A phenylalanine on a beta strand lies in the middle of the binding site on pyrroloquinoline quinone biosynthesis protein D from Sphingomonadales, the target here. The binder is an 88-residue minibinder. Every structure and effect on binding described below is predicted by computation rather than measured.

Target sequence: MTDALRKLDDTYSETAIDDEIVLMSLRSGDFFSLQGTARSIWLLIDGSRTRANIVAALAAEYGVEPGAIAPDLDAFVAELQGVGVLAGG

Starting binder sequence: SEVDEAYRRLRRILASDISPPDALERFRDALEELREAVARRPSPASEVKLRLAERYYAILEKIVNDPDLSEEQKEIFRRGLRRPIRRF

Predicted structure:
Amino acid sequence: MTDALRKLDDTYSETAIDDEIVLMSLRSGDFFSLQGTARSIWLLIDGSRTRANIVAALAAEYGVEPGAIAPDLDAFVAELQGVGVLAGG
Amino acid sequence: SEVDEAYRRLRRILASDISPPDALERFRDALEELREAVARRPSPASEVKLRLAERYYAILEKIVNDPDLSEEQKEIFRRGLRRPIRRF
């Protein structure tokens, strides 16, 4: 689907350390830590899930309305796009 | 203290210009000293330092041993370890 969030796999390397994912940007050499909900969102981005799919999945998991999740997800997606590991923006 | 001295050694290695393979080797040696120091006098503070050191070791090991990274890319990431890891 054209709406699916897409990782730009050739812009970063990643490593898993216990329940943390560390992203290593090939563009800047900066390191980013993904834990908790941020890690869960990152793992849900599999090339087939839209922003809405992920909001719905998290809302269901946390037992809350999608509107309670959507702004935080949108901000996080924008950050990932801003550092260049997600397409778009 | 013995823990603080070992931990400062690890931080100096990360801050240095030492090449990725040499940095990994020196870090491993210093980490072993930290592990022993924490085991002798465990505390919440020393265990936090050990956890942070283990995290950096895992990252450095990945950088050095990743077959998909070029030597130039390993140097970029090695230098990047001098900067804080940003939490999302």
């Amino acid at each position: 689907m054209t709406d699916a969030l897409r990782k730009l796999d050739d812009t970063y390397s990643e490593t898993a350390i216990d329940d943390e994912i560390v992203l290593m940007s090939l563009r800047s050499g900066d390191f980013f830590s993904l834990q908790g909900t941020a890690r869960s969102i990152w793992l849900l981005i599999d090339g087939s899930r839209t922003r809405a799919n992920i909001v719905a999945a998290l809302a269901a998991e946390y037992g809350v309305e999608p509107g309670a999740i959507a702004p935080d997800l949108d901000a996080f997606v924008a950050e990932l796009q801003g550092v260049g590991v997600l397409a778009g923006g | 203290s013995e823990v603080d001295e070992a931990y400062r050694r690890l931080r100096r290695i990360l801050a240095s210009d030492i090449s990725p393979p040499d940095a990994l080797e020196r870090f491993r040696d210093a980490l072993e000293e930290l592990r022993e120091a924490v085991a002798r006098r465990p505390s919440p503070a020393s265990e936090v330092k050990l956890r942070l050191a283990e995290r950096y070791y895992a990252i450095l090991e990945k950088i050095v041993n990743d077959p998909d990274l070029s030597e130039e890319q390993k140097e970029i990431f090695r230098r990047g370890l001098r900067r804080p890891i940003r939490r999302f």

That phenylalanine is target Phe31, and binder Ile59, Ile63, Phe77, Leu81 and Ile85 gather around it. The binder's third helix lies across target Thr15, Ile17, Glu20, Val22 and Met24, while its fourth reaches Leu26. Its tail runs along the target strand from Phe31 to Ser33, making backbone hydrogen bonds, and ends with binder Phe88 against target Phe32, Leu34 and a neighbouring helix. Each round alters the incumbent, the best design so far, and is judged against it.

## Round 1: position 62

Changing lysine 62 to arginine is predicted to impair binding. In the third helix, Lys62 lies against target Thr15 and Met24. Arginine keeps the positive charge but ends in a broad, flat group that may fit less well. The variant cannot be placed reliably, so its contacts are unknown, and lysine stays.

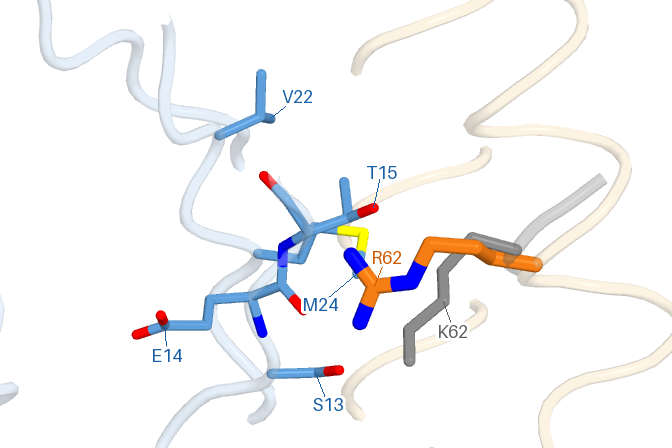
Lysine 62 to arginine, laid onto the earlier design's pose near target Thr15 and Met24, with the old side chain gray, the new one orange and target residues blue. Throughout, dashed lines are the polar contacts of just the one model drawn; the text follows the consensus of the predictions, so the two can differ.

## Round 2: position 63

With isoleucine 63 changed to phenylalanine, predicted affinity is much lower. Ile63, also in the third helix, touches target Phe31, and the model finds no convincing arrangement for its replacement. Both side chains are hydrophobic, which suggests a problem of shape: a rigid ring may crowd the other binder residues around Phe31.

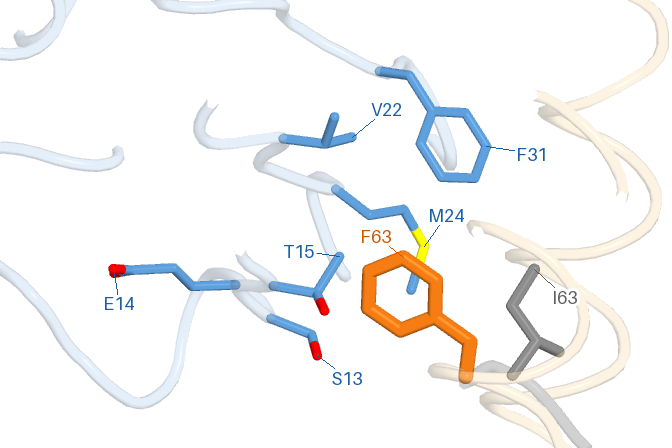
Isoleucine 63 to phenylalanine, with target Val22, Met24 and Phe31.

## Round 3: positions 58 and 87

Alanine 58 to proline comes with arginine 87 to leucine, and the modelled interface deteriorates. Pro58 still meets target Ile17, and tail residue 87 only grazes the target in either form. Elsewhere, binder Arg83 loses its hydrogen bond to the backbone of target Gly29, and binder Phe88 loses contact with target Leu80 and Val83. Proline may distort the third helix, or leucine may shift the tail, but their effects cannot be separated.

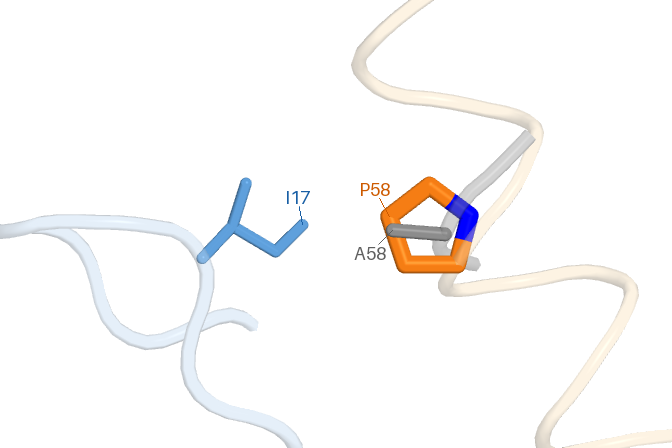
Alanine 58 to proline, beside target Ile17.

## Round 4: position 77

Changing phenylalanine 77 to tryptophan makes the design far less likely to bind, by the model. From the fourth helix, Phe77 nestles among target Ser13, Met24, Ser25, Leu26 and Phe31. The tryptophan variant has no dependable placement, but a reasonable inference is that its double ring is too large for this patch.

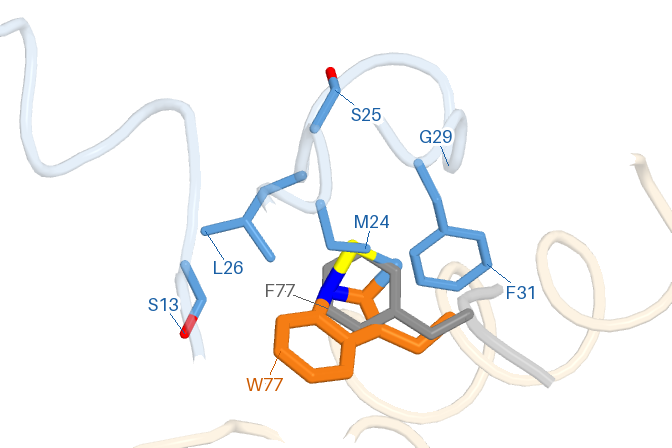
Phenylalanine 77 to tryptophan, among target Met24, Leu26 and Phe31.

## Round 5: position 85

When isoleucine 85 is changed to glutamate, predicted binding is sharply reduced. Ile85 rests on target Phe31, Phe32 and Ser33, where the binder's tail joins the strand. Glutamate would bring a charge that prefers water onto a largely aromatic surface. That cost may explain the result, although the new contacts are uncertain.

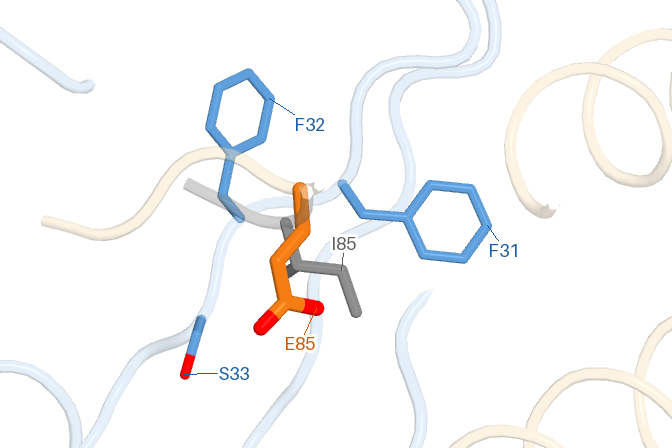
Isoleucine 85 to glutamate, with target Phe31, Phe32 and Ser33.

## Round 6: positions 55 and 86

Arginine 55 to tyrosine, together with arginine 86 to alanine, leaves predicted binding essentially unchanged. In the third helix, Tyr55 replaces a salt bridge to target Glu20 with a hydrogen bond and adds contact with Ile17 and Val22. In the tail, Ala86 still touches target Phe32 and keeps the backbone hydrogen bonds to Phe31 and Ser33, which need no long side chain.

Binder Arg87 gains a salt bridge to Glu20, while binder Phe88 loses target Leu80 and Val83. Gains and losses may cancel, and neither substitution is kept.

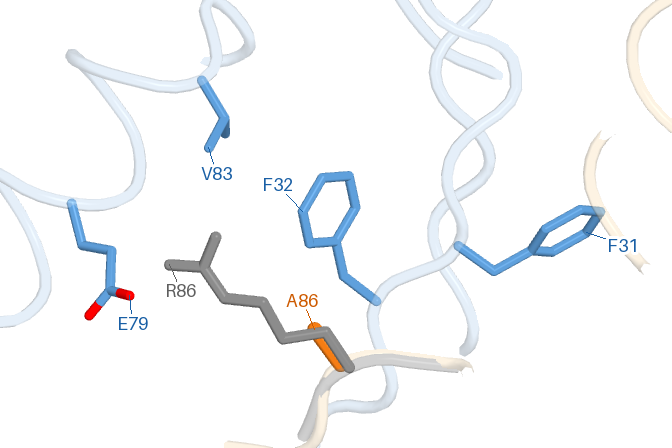
Arginine 86 to alanine, near target Phe31, Phe32, Glu79 and Val83.

## Round 7: positions 85 and 86

Combining isoleucine 85 to histidine with arginine 86 to tyrosine is predicted to impair binding severely. The original residues hold the tail along target Phe31 to Ser33, and the variant yields no trustworthy complex. Putting a more polar ring in place of Ile85 could be costly, as glutamate is, but the tyrosine may also contribute.

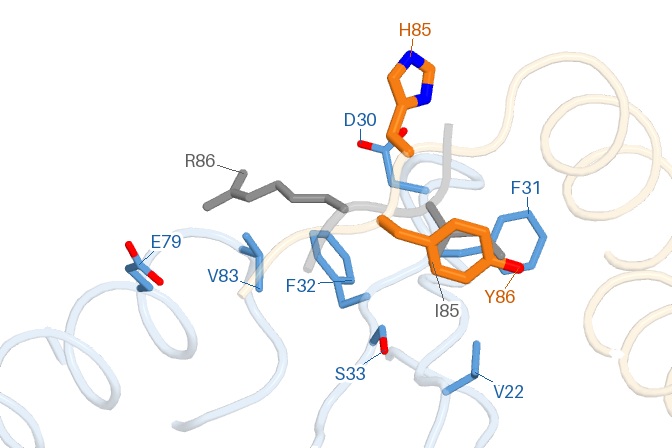
Isoleucine 85 to histidine and arginine 86 to tyrosine, with target Phe31, Phe32, Ser33 and Glu79.

## Round 8: positions 58 and 73

With alanine 58 to tryptophan and glutamine 73 to leucine, predicted affinity is lower. Ala58 sits against target Ile17, and Gln73, in the fourth helix, against target Leu26. Both substitutions offer more hydrophobic surface to hydrophobic partners, yet the model cannot settle on a bound position. The contacts do not reveal which is responsible.

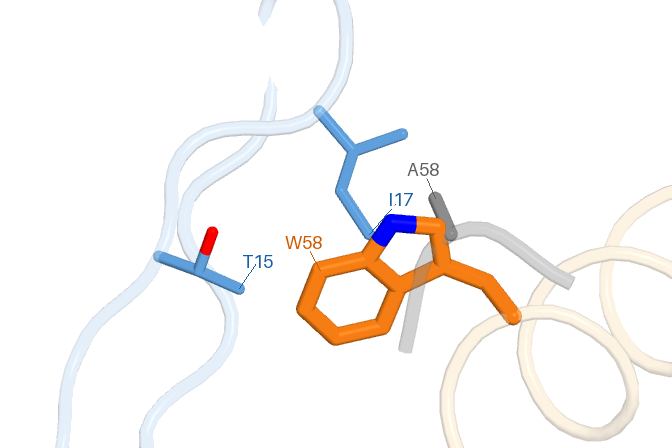
Alanine 58 to tryptophan, near target Thr15 and Ile17.

## Round 9: position 85

On changing isoleucine 85 to alanine, the modelled interface deteriorates greatly. No reliable geometry emerges, but a methyl group could cover little of the surface that Ile85 meets on target Phe31, Phe32 and Ser33. Since alanine adds no charge, the simplest reading of all the variants at this position is that hydrophobic bulk is needed.

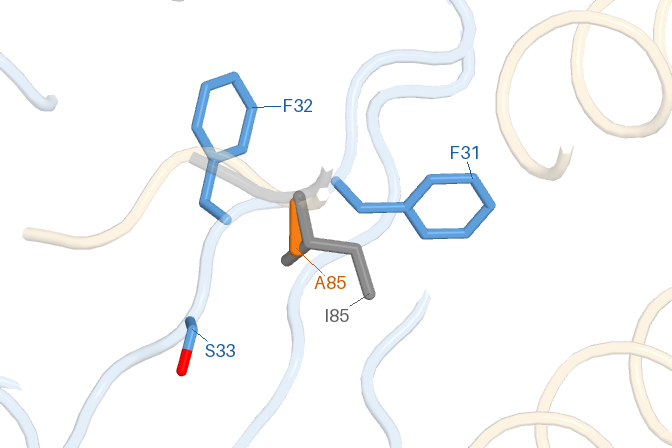
Isoleucine 85 to alanine, beside target Phe31, Phe32 and Ser33.

## Round 10: positions 58 and 84

Alanine 58 to tyrosine is paired with proline 84 to asparagine, and predicted binding is greatly reduced. Ala58 contacts target Ile17, whereas Pro84 only brushes target Phe31; where their replacements sit is unclear. Tyrosine might crowd the helix face, and losing proline might loosen the tail. Every replacement of Ala58 so far has had a companion, so a need for alanine remains unproven.

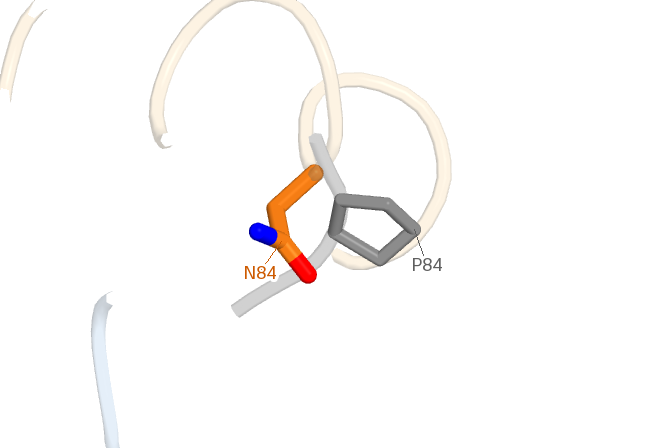
Proline 84 to asparagine, laid onto the earlier design's pose, with no target residue close enough to draw.

## Round 11: position 77

Changing phenylalanine 77 to arginine gives a much lower predicted affinity. It removes the ring that lies against target Met24, Leu26 and Phe31, and leaves the binder's placement in doubt. A charged group probably suits this nonpolar patch poorly. Taken with tryptophan, the result suggests that both size and hydrophobic character matter, and the starting design remains the incumbent.

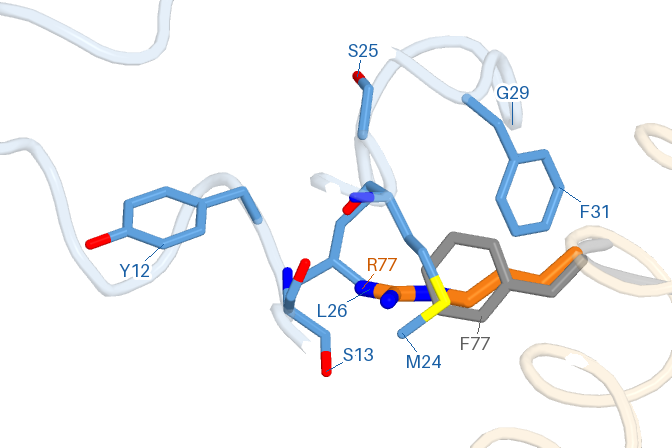
Phenylalanine 77 to arginine, laid onto the earlier design's pose among target Met24, Leu26 and Phe31.

## Round 12: position 54

Changing glutamate 54 to arginine is predicted to improve binding greatly. Glu54, in the third helix, has no lasting contact with the target. Arg54 lies against target Ile17 and forms a salt bridge with Asp18. Nearby, binder Arg55 gains contact with target Ser33, and binder Ile59 loses contact with Ile17.

Arginine seems suited to this spot because its long stem can cover a hydrophobic residue while its tip pairs with an acid. Removing a negative charge near target Asp18 and Glu20 may also help. This variant becomes the incumbent.

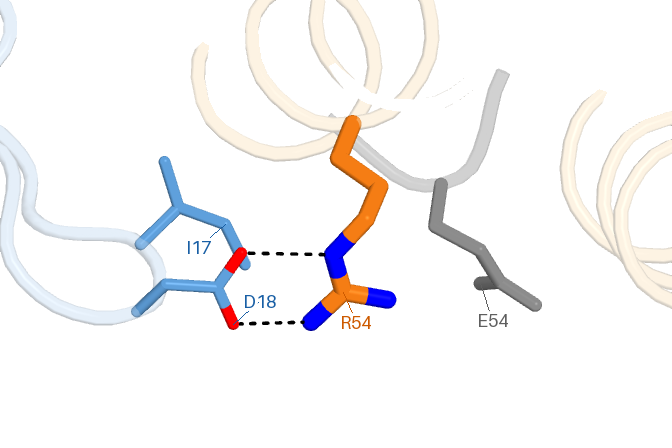
Glutamate 54 to arginine, with target Ile17 and Asp18.

## Round 13: positions 51 and 76

With arginine 51 to tyrosine and isoleucine 76 to methionine, the modelled interface improves. Both original residues only skim the target. Tyr51, in the third helix, now lies against target Ile17 and Asp18 and hydrogen-bonds to Glu20. Met76, in the fourth, extends its flexible chain to target Leu26, Ser28 and Gly29.

Binder Asp66 also gains a hydrogen bond to target Ser13, and binder Arg86 a salt bridge to target Glu79. Binder Phe77 exchanges target Ser13 for Gly29, while binder Arg55 and Ala58 lose target Ser33 and Ile17, respectively. Wider coverage of the site's edges plausibly explains the gain, though neither substitution can be credited alone. Both join Arg54 in the incumbent.

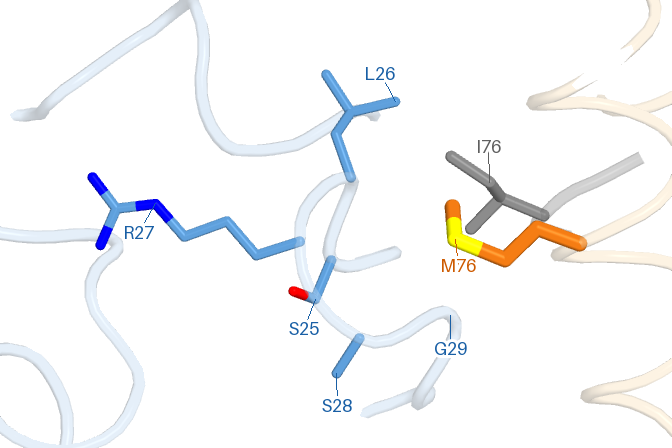
Isoleucine 76 to methionine, beside target Leu26, Ser28 and Gly29.

## Round 14: positions 55 and 80

Arginine 55 to lysine, combined with glycine 80 to asparagine, leaves predicted affinity about the same. Lys55 keeps the salt bridge to target Glu20 and adds contact with Ile17 and Val22. In the fourth helix, where glycine hardly reaches the target, Asn80 touches Phe31 and hydrogen-bonds to the Gly29 backbone. Binder Arg83 loses its own bond to Gly29, while binder Ile59 gains target Met24 and binder Lys62 gains target Glu14. The pair is not carried forward.

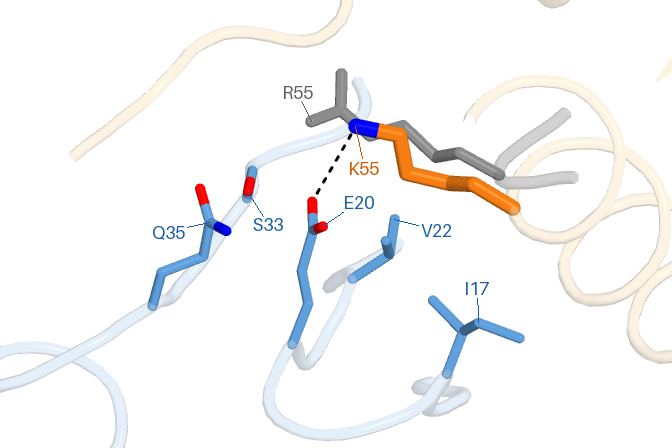
Arginine 55 to lysine, with target Ile17, Glu20 and Val22.

## Round 15: position 55

Made alone, arginine 55 to lysine leaves the design less likely to bind, by the model. Lys55 again keeps the salt bridge to target Glu20 and adds Ile17 and Val22, so the contacts do not explain the decline. Comparison with the previous round suggests that Asn80 offsets a cost of lysine there. Arg55 stays.

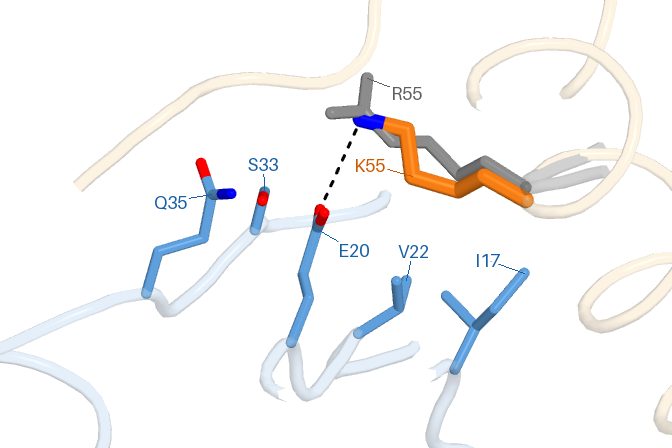
Arginine 55 to lysine, near target Ile17, Glu20, Val22 and Ser33.

## Round 16: position 62

When lysine 62 is changed to threonine, predicted binding is reduced. Thr62 retains contact with target Thr15 and Met24 and adds a hydrogen bond to Thr15. Binder Arg55 gains target Ile17, but binder Arg83 loses its hydrogen bond to the backbone of target Ser28. As arginine also fares worse here, lysine's long, slender chain may fit better than a shorter or broader one. The incumbent stands.

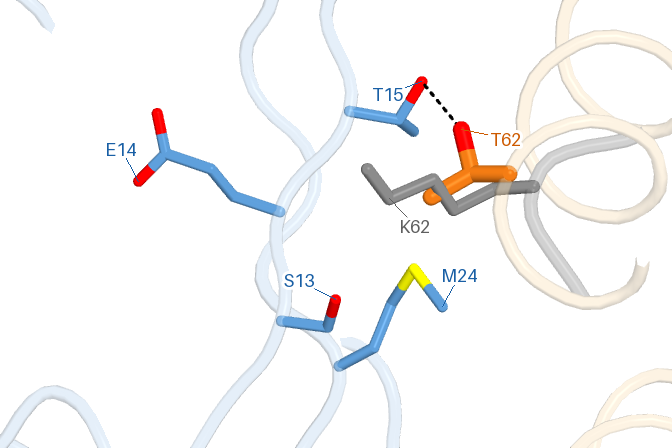
Lysine 62 to threonine, with target Thr15 and Met24.

## What the predictions favor

The best design comes from round 13 and carries arginine 51 to tyrosine, glutamate 54 to arginine and isoleucine 76 to methionine. Its predicted affinity is much higher than the starting design's, and its interface is modelled with confidence.

Final binder sequence: SEVDEAYRRLRRILASDISPPDALERFRDALEELREAVARRPSPASEVKLYLARRYYAILEKIVNDPDLSEEQKEMFRRGLRRPIRRF

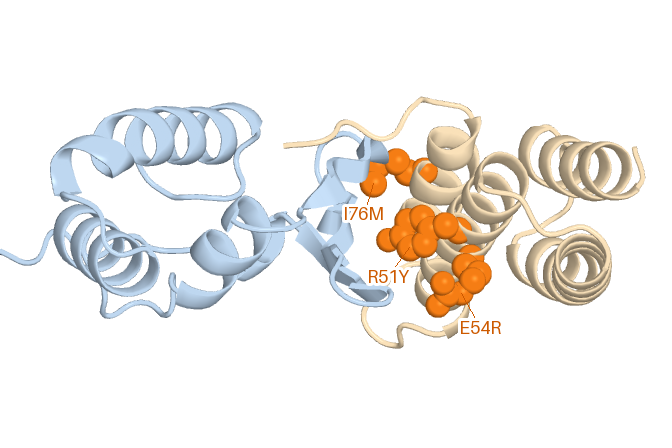
The whole final complex, with the target pale blue, the binder pale orange and the side chains that differ from the start as orange spheres.

The predictions favor a closely fitted hydrophobic centre around target Phe31, with isoleucine at binder positions 63 and 85 and phenylalanine at 77, alongside Ile59 and Leu81. The tail pairs with the target strand through the backbones of Arg86 and Phe88, while Arg83 engages target Ser28, Gly29 and Asp30. The Phe88 ring meets target Phe32, Leu34, Phe76, Leu80 and Val83, although no substitution tests its importance.

The predicted gains lie at the edges. The clearest is arginine at binder position 54, facing target Ile17 and Asp18, with Tyr51 and Met76 favored as a pair. The model also prefers arginine to lysine at 55, and lysine to arginine or threonine at 62. It argues against larger rings at 63 and 77, charge at 77 or 85, and a small side chain at 85. With less certainty, it also disfavors proline or a bulky aromatic residue at 58.